Variants of a minibinder against a Vagococcus protein-disulfide isomerase

The target was a protein-disulfide isomerase from Vagococcus.

Target sequence: MGMTDVDVTKINTETGIKIGDDNAPTKIVEFINLRCPYCRQWSDEKDDLLQELVNEGKIQRIIKLFNKEKPALTKGNVMHGFVPNDASAISAIRSIYETQDTWGDLEDHTEIANFAESTLSLTRQNSEEISQAIVKEAEEANVFFIPTVIVGNQVFDQKISNEELLKLLK

Starting binder sequence: SNYYKKMDPDEEGLTPAEREIVELLMKLIRTNDDDEYKELAKKIKDALEKHKISPEVKRVVALVMEYARFLYPKEYKEVIKAVNR

Predicted starting complex, target first:
Amino acid sequence: MGMTDVDVTKINTETGIKIGDDNAPTKIVEFINLRCPYCRQWSDEKDDLLQELVNEGKIQRIIKLFNKEKPALTKGNVMHGFVPNDASAISAIRSIYETQDTWGDLEDHTEIANFAESTLSLTRQNSEEISQAIVKEAEEANVFFIPTVIVGNQVFDQKISNEELLKLLK
Amino acid sequence: SNYYKKMDPDEEGLTPAEREIVELLMKLIRTNDDDEYKELAKKIKDALEKHKISPEVKRVVALVMEYARFLYPKEYKEVIKAVNR
Repeated sequence: MGMTDVDVTKINTETGIKIGDDNAPTKIVEFINLRCPYCRQWSDEKDDLLQELVNEGKIQRIIKLFNKEKPALTKGNVMHGFVPNDASAISAIRSIYETQDTWGDLEDHTEIANFAESTLSLTRQNSEEISQAIVKEAEEANVFFIPTVIVGNQVFDQKISNEELLKLLK
Repeated sequence: SNYYKKMDPDEEGLTPAEREIVELLMKLIRTNDDDEYKELAKKIKDALEKHKISPEVKRVVALVMEYARFLYPKEYKEVIKAVNR
């Protein structure tokens, strides 16, 4: 089995933050870590396009905040604990990305949590069980890279063009 | 499309050196130990400097190392230099 053989049969569309109608004909699953600059790039380049499709009822986004063990990425794991699982999730994620260079330079995880609460006005969530389920799902599906985005049997990352993404999403 | 493609170490047509590099890449993407990462990156660099490696395998190395650019900038720079020599 090759390094990039993601097993899409192991990826569910239930665990994570759901944005859009459960009955949308197309689901887009997004494994991301909020410290990763490439995940920020995905958001910067695709959020407006994806939101338009959500508003039209064409897609549902399923955002899986993927806790990573590599030291530089564990700062993003702290921020994942402050993303609400409701309609305000996208704006929270955007504020976390917009300040990524500031809180990403803090060494102490307690300082990062304080930044989320004091500067970003976010509230700590009880998300540990969901986060552990996402890590287990990623391990079973052979998902290692972030962002990893799945639509049906198609697996890709932030480098997909808007034109190609639209073709997958109709 | 920007779908990246990685080679399987058991893929037919790889030289022994190319197989070694693909096997090292597989370990590199899975390790969470900074010292092990740096050791694996050095082994990949050394193999690239010692052997003739196909453009296709070099492209896979560059793709995998792109992930390391912000995490391990020194190792990224050294491996990419070896890819491009």

All structures and binding outcomes described here were computed by a structure prediction model, and none was measured experimentally.

1. The replacement E66D shortened an acidic side chain in helix 4 of the binder, where E66 made a backbone hydrogen bond to target Y38. The variant was predicted to bind about as well as the starting design, which remained the template. D66 kept the hydrogen bond, as one would expect of a main-chain contact, and added a salt bridge with target K159. That charge pair apparently added little, perhaps because water competes well for such groups.

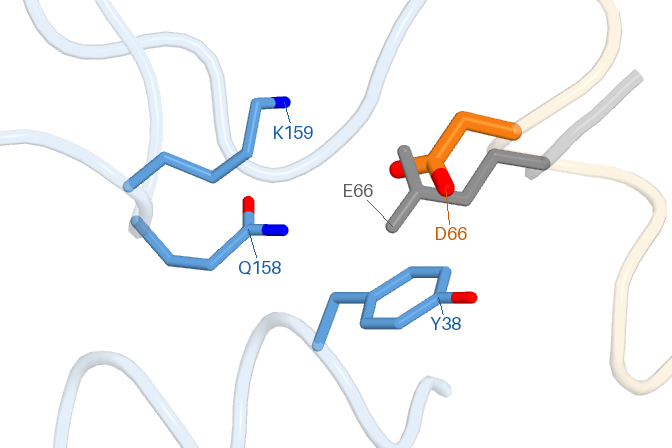
E66D beside target Y38, Q158 and K159, with the old side chain in gray, the new one in orange and the target residues in blue. Throughout, dashed lines are the polar contacts of just the one model drawn; a bond that most other predictions lack is treated as absent in the text.

2. D8N exchanged a carboxylate for an amide in the loop after binder helix 1, where D8 only grazed target G2. This was expected to help, and the variant became the template. N8 lay against target G2 and T4 and formed hydrogen bonds to the backbone of M3 and T4, with further bonds to T4 and D5. Nearby, binder Y4 gained a backbone hydrogen bond to target T4 and contacts with V6 and T148. An amide can donate hydrogen bonds as well as accept them, which probably suited this N-terminal stretch of the target better than a carboxylate, especially beside the acidic D5.

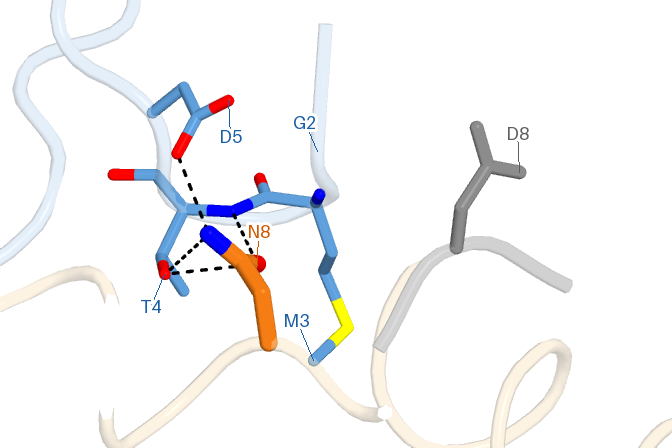
D8N with target G2, M3, T4 and D5, the old binder superimposed on the new pose.

3. In binder helix 4, F70I put a branched aliphatic side chain in place of a ring that rested on target C36, P37 and L73. Predicted binding was far worse, and the template kept F70. The model could no longer place the binder with confidence, so there were no new contacts to interpret. Isoleucine lacks the flat face and reach of phenylalanine and probably could not cover the same surface.

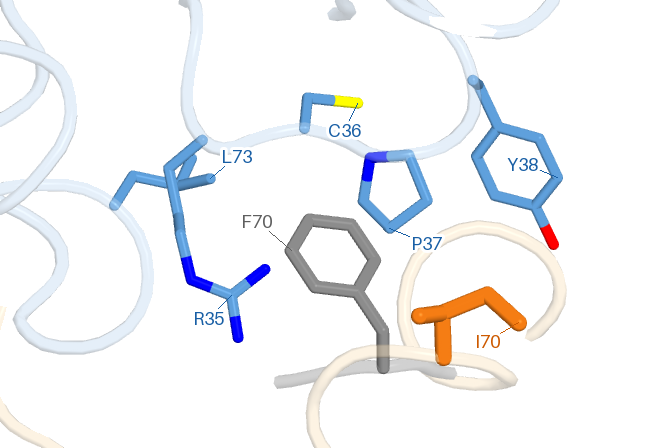
F70I with target R35, C36, P37, Y38 and L73.

4. F70L offered leucine to the same target patch of C36, P37 and L73. This variant was also expected to be a much weaker binder and was set aside. It gave no reliable bound arrangement. Leucine is hydrophobic and sits comfortably in helices, so the result suggested that the patch needed something more specific, most likely the shape of a ring.

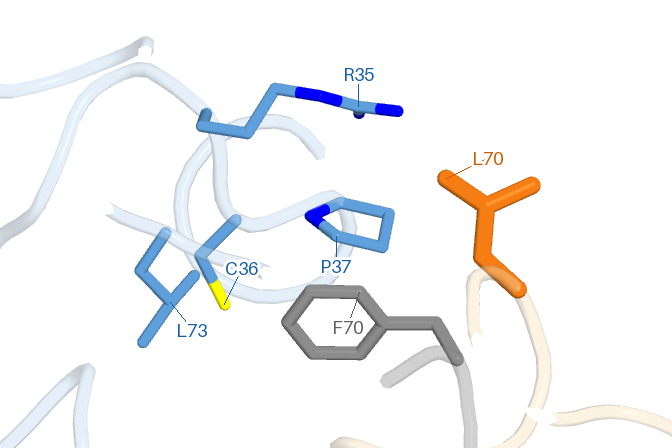
F70L with target R35, C36, P37 and L73.

5. Y37F removed the hydroxyl from a tyrosine in binder helix 3 that made only glancing contact with target K70. The replacement was expected to hurt, so Y37 stayed. The position of the binder on the target became uncertain, which so marginal a contact did not explain. The hydroxyl may have had a role within the binder itself.

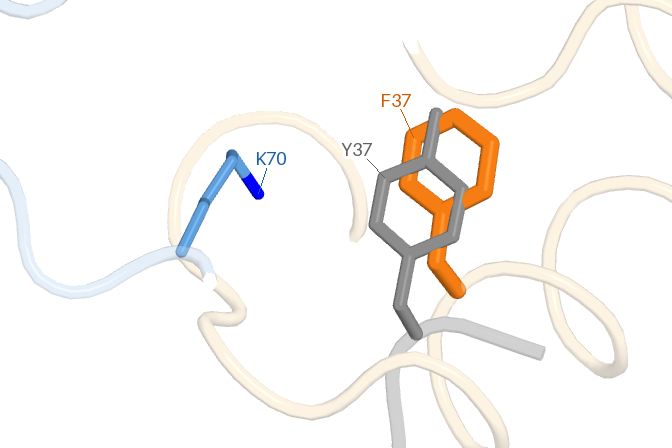
Binder replacement Y37F near target K70.

6. Y4S cut back a large side chain in binder helix 1. In the template, Y4 lay against target V6, F145, T148 and V155, with a hydrogen bond to T148 and a backbone hydrogen bond to T4. Predicted binding was essentially unchanged, and the template retained Y4. S4 touched target D5 and hydrogen-bonded to it, while binder Y3 picked up target F145 and V155 and let go of I160. The neighboring tyrosine seemed to take over part of the vacated surface, which, with the new polar contact, may have offset the loss of the ring.

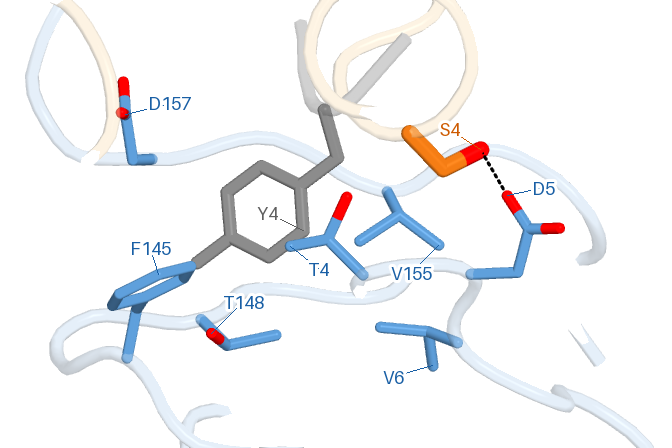
Y4S with target T4, D5, V6, F145, T148, V155 and D157.

7. P9I changed the binder loop residue next to N8, a proline with no persistent contact with the target. The variant was predicted to bind far worse and was dropped. No dependable complex emerged, and direct contacts offered no explanation. Because proline restricts the backbone, it may have held the loop in the shape that N8 needed for its hydrogen bonds.

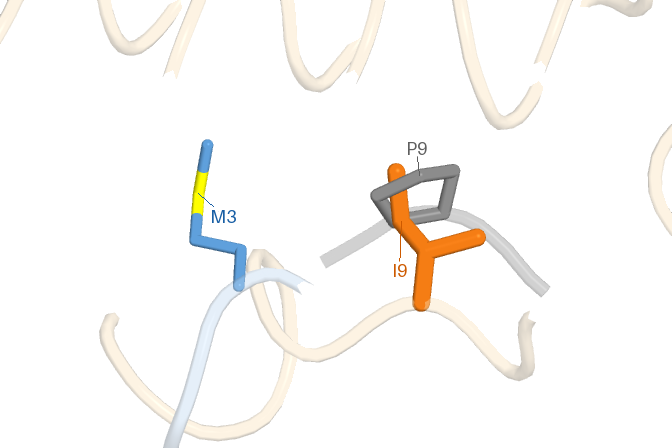
P9I near target M3.

8. F70W enlarged the ring in binder helix 4 that sat on target C36, P37 and L73. The variant was expected to be a much stronger binder and became the template, now carrying D8N/F70W. W70 kept those contacts and extended to target R35 and Y38. Elsewhere, binder Y67 gained contact with target D157, while binder E66 lost a hydrogen bond to target Y38 and binder L71 came away from target L73. The indole presumably preserved the flat aromatic face while covering more of the surface around target C36 and P37, enough to outweigh those losses.

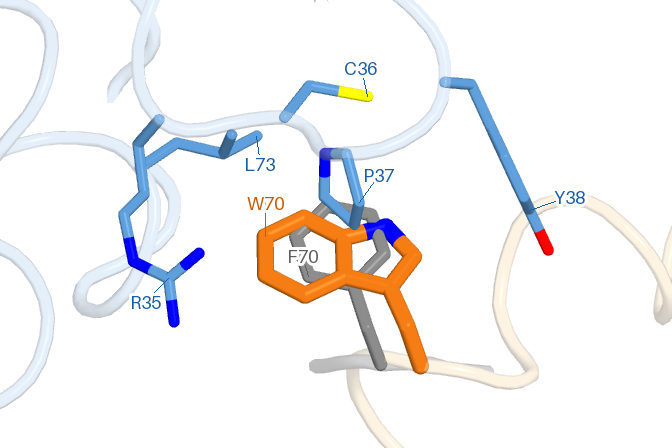
F70W with target R35, C36, P37, Y38 and L73.

9. L28F introduced a ring into binder helix 2, where the leucine only brushed target K70. Binding was predicted to be worse, and L28 was retained. F28 found no lasting partner on the target. Binder L71 gained contact with target A72, and binder Y67 lost its contact with target D157. Both shifts were in helix 4, so the extra bulk may have disturbed how the binder's helices fitted together.

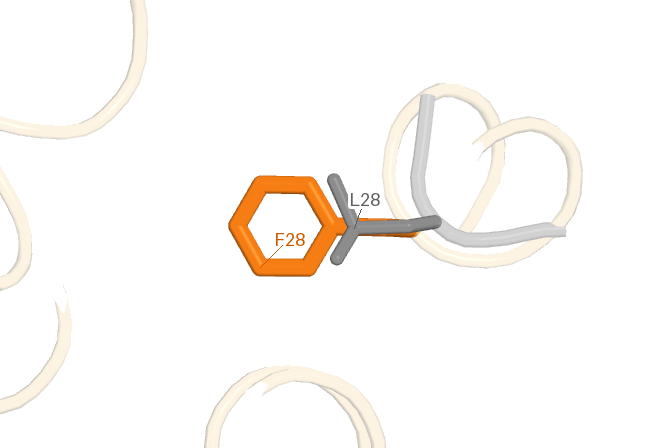
L28F, with no target residue close enough to be drawn.

10. E11L swapped an acid for a hydrophobic residue in the loop between binder helices 1 and 2, at a position then without a consistent target contact. It was expected to make little difference to binding and was not carried forward. L11 did not engage the target steadily either, which suggested that little depended on this side chain.

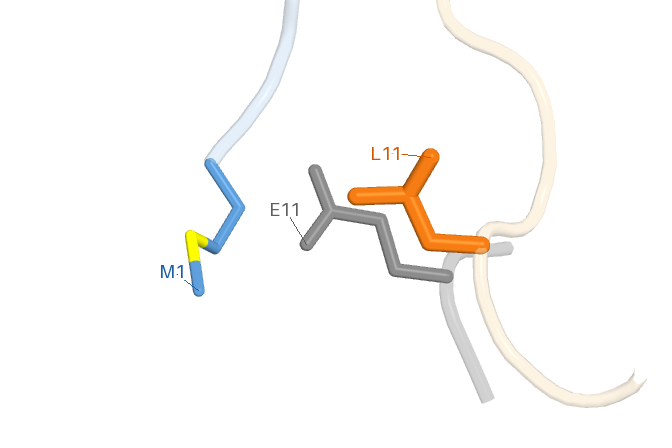
E11L near target M1.

11. N8S shortened the binder loop residue that lay against target G2 and hydrogen-bonded to M3, T4 and D5, partly through their backbone. A weaker binder was expected from this change, so the template kept N8. Serine was left skimming target G2, much as aspartate had been. Removing the negative charge therefore seemed insufficient, and the advantage of asparagine probably lay in the reach and hydrogen-bonding pattern of its amide.

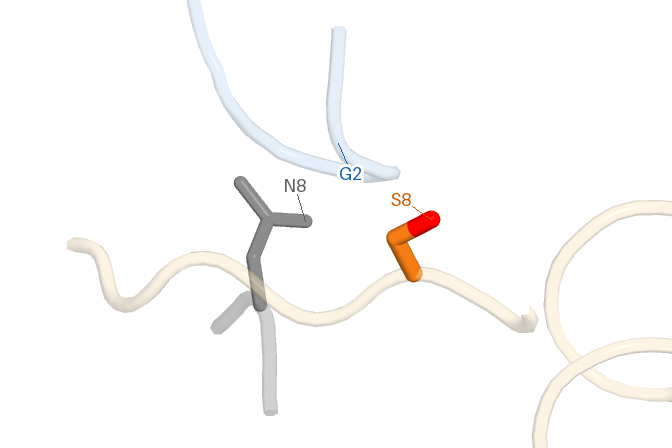
N8S near target G2, the old binder superimposed on the new pose.

12. N32D placed a charge in the loop between binder helices 2 and 3, where N32 touched target E69 and hydrogen-bonded to it. The variant was predicted to bind about as well as the template, which stayed as it was. D32 remained against E69 but lost the hydrogen bond, consistent with the removal of the amide donor. That bond apparently contributed little.

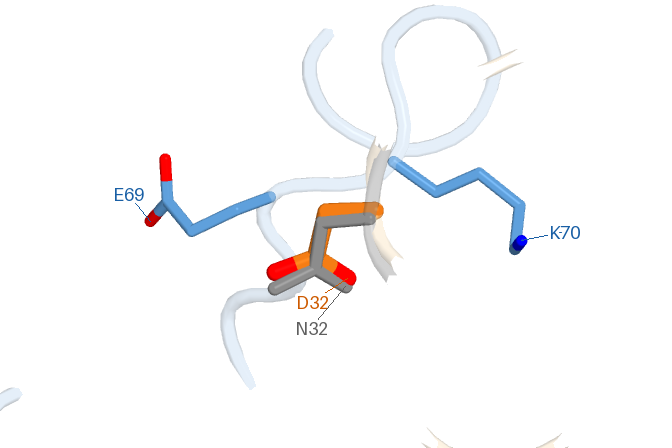
N32D with target E69 and K70.

13. W70M substituted a flexible thioether for the binder indole that spanned target R35, C36, P37, Y38 and L73. The replacement was expected to hurt badly and was not kept. The model did not settle on a trustworthy placement. Methionine can adapt to many hydrophobic surfaces, so its resemblance here to isoleucine and leucine strengthened the case that this patch favored a broad, rigid ring.

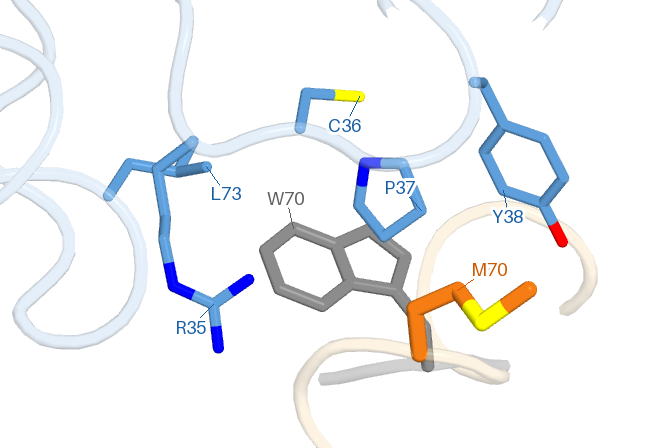
W70M with target R35, C36, P37, Y38 and L73.

14. V64E brought a carboxylate into binder helix 4, at a valine in slight contact with target M3. Predicted binding fell sharply, and V64 stayed. With no reliable complex to inspect, the cause was uncertain. A charge may have been costly near the nonpolar target M3, or may have upset the binder's own packing.

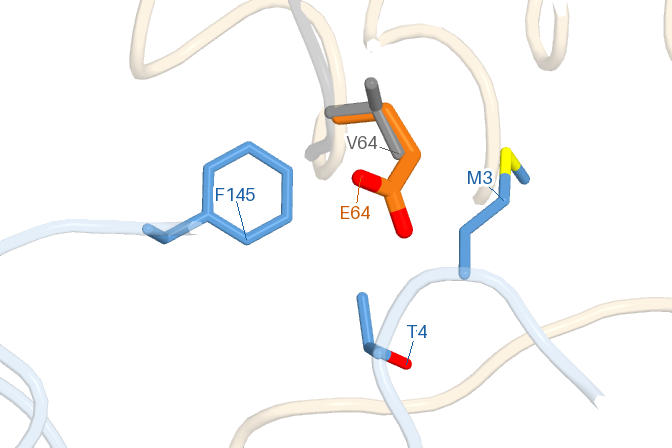
V64E with target M3, T4 and F145.

15. W70R put a long, positively charged side chain where the binder tryptophan covered target R35 through Y38 and L73. This variant was predicted to bind far worse, and the template kept W70. Its bound position could not be assigned with confidence. Length and a planar guanidinium group were apparently no substitute for an aromatic ring, and repulsion from target R35 may have added to the cost.

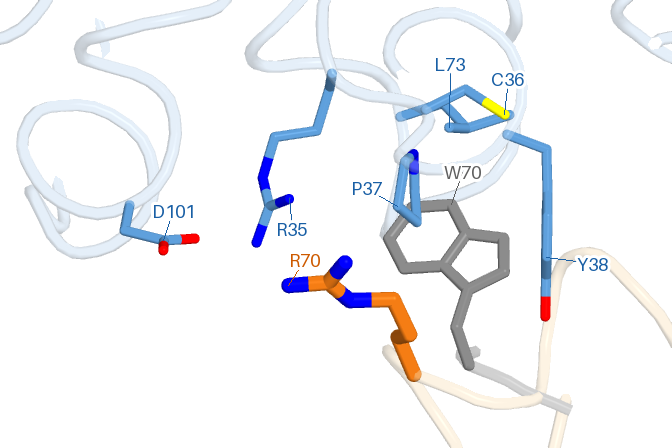
W70R with target R35, C36, P37, Y38, L73 and D101.

16. R69A trimmed the neighbor of W70 in binder helix 4, an arginine that scarcely reached target Y38. The replacement was expected to help and was taken into the template. A69 was just as marginal a partner for Y38, but binder E66 now formed a salt bridge with target K159. The arginine, about a helical turn from E66, may have been competing for that carboxylate. Since a similar bridge brought no clear gain in variant 1, reduced crowding or alanine's preference for helices may also have contributed.

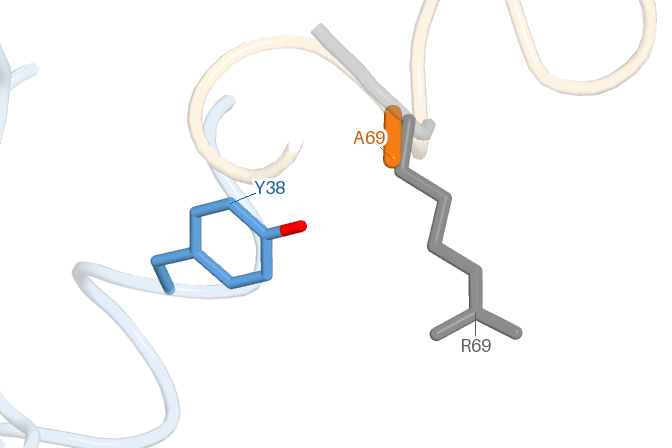
R69A near target Y38.

17. Y67F took the hydroxyl off a tyrosine in binder helix 4 that leaned on target F145. The variant was expected to be a weaker binder, and Y67 was retained. F67 still met F145, and binder I29 gained contact with target F144. However, binder Y3 lost target K159, binder M7 lost target F145, and N8 lost its hydrogen bond to the backbone of target M3. The hydroxyl may have helped indirectly to position the binder's N-terminal segment.

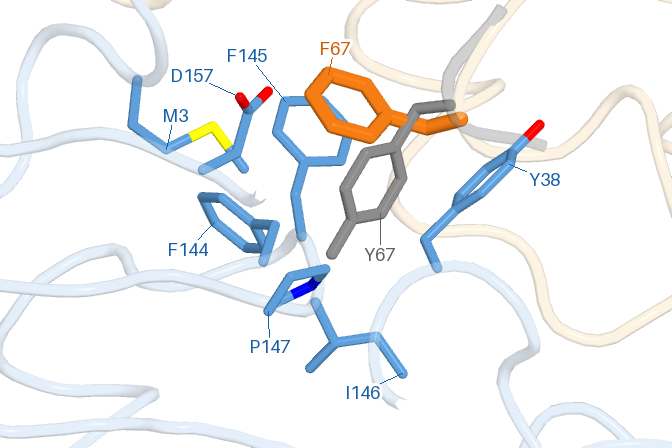
Y67F with target M3, Y38, F144, F145, I146, P147 and D157.

The best design overall was variant 16, carrying D8N/R69A/F70W. It was predicted to bind far better than the starting design, and its interface was modelled with confidence.

Final binder sequence: SNYYKKMNPDEEGLTPAEREIVELLMKLIRTNDDDEYKELAKKIKDALEKHKISPEVKRVVALVMEYAAWLYPKEYKEVIKAVNR

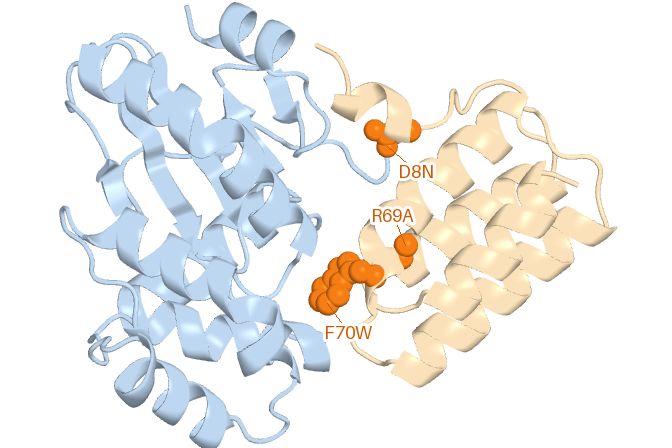
The whole final complex, with the target in pale blue, the binder in pale orange and the side chains of D8N/R69A/F70W as orange spheres.

Above all, the predictions favored a large aromatic side chain at binder position 70, spread over target R35 through Y38 and L73. Tryptophan was preferred to phenylalanine, while isoleucine, leucine, methionine and arginine were all strongly disfavored. They also favored asparagine over aspartate or serine at position 8, where the amide hydrogen-bonded along target M3 through D5. In helix 4, tyrosine was preferred to phenylalanine at position 67 against target F145, and alanine to arginine at position 69.

Much of the remaining interface was nonpolar packing, with binder L25 and M26 on target M3, binder M7 and I29 on target F145, and binder Y3 on target F156 and I160, although those binder positions were not varied. Binder positions 4, 11, 32 and 66 each tolerated the replacement tried. The predictions argued against replacing binder P9 with isoleucine, putting an acid at V64, enlarging L28 to a ring or removing the hydroxyl of Y37, even though these residues had little or no direct contact with the target.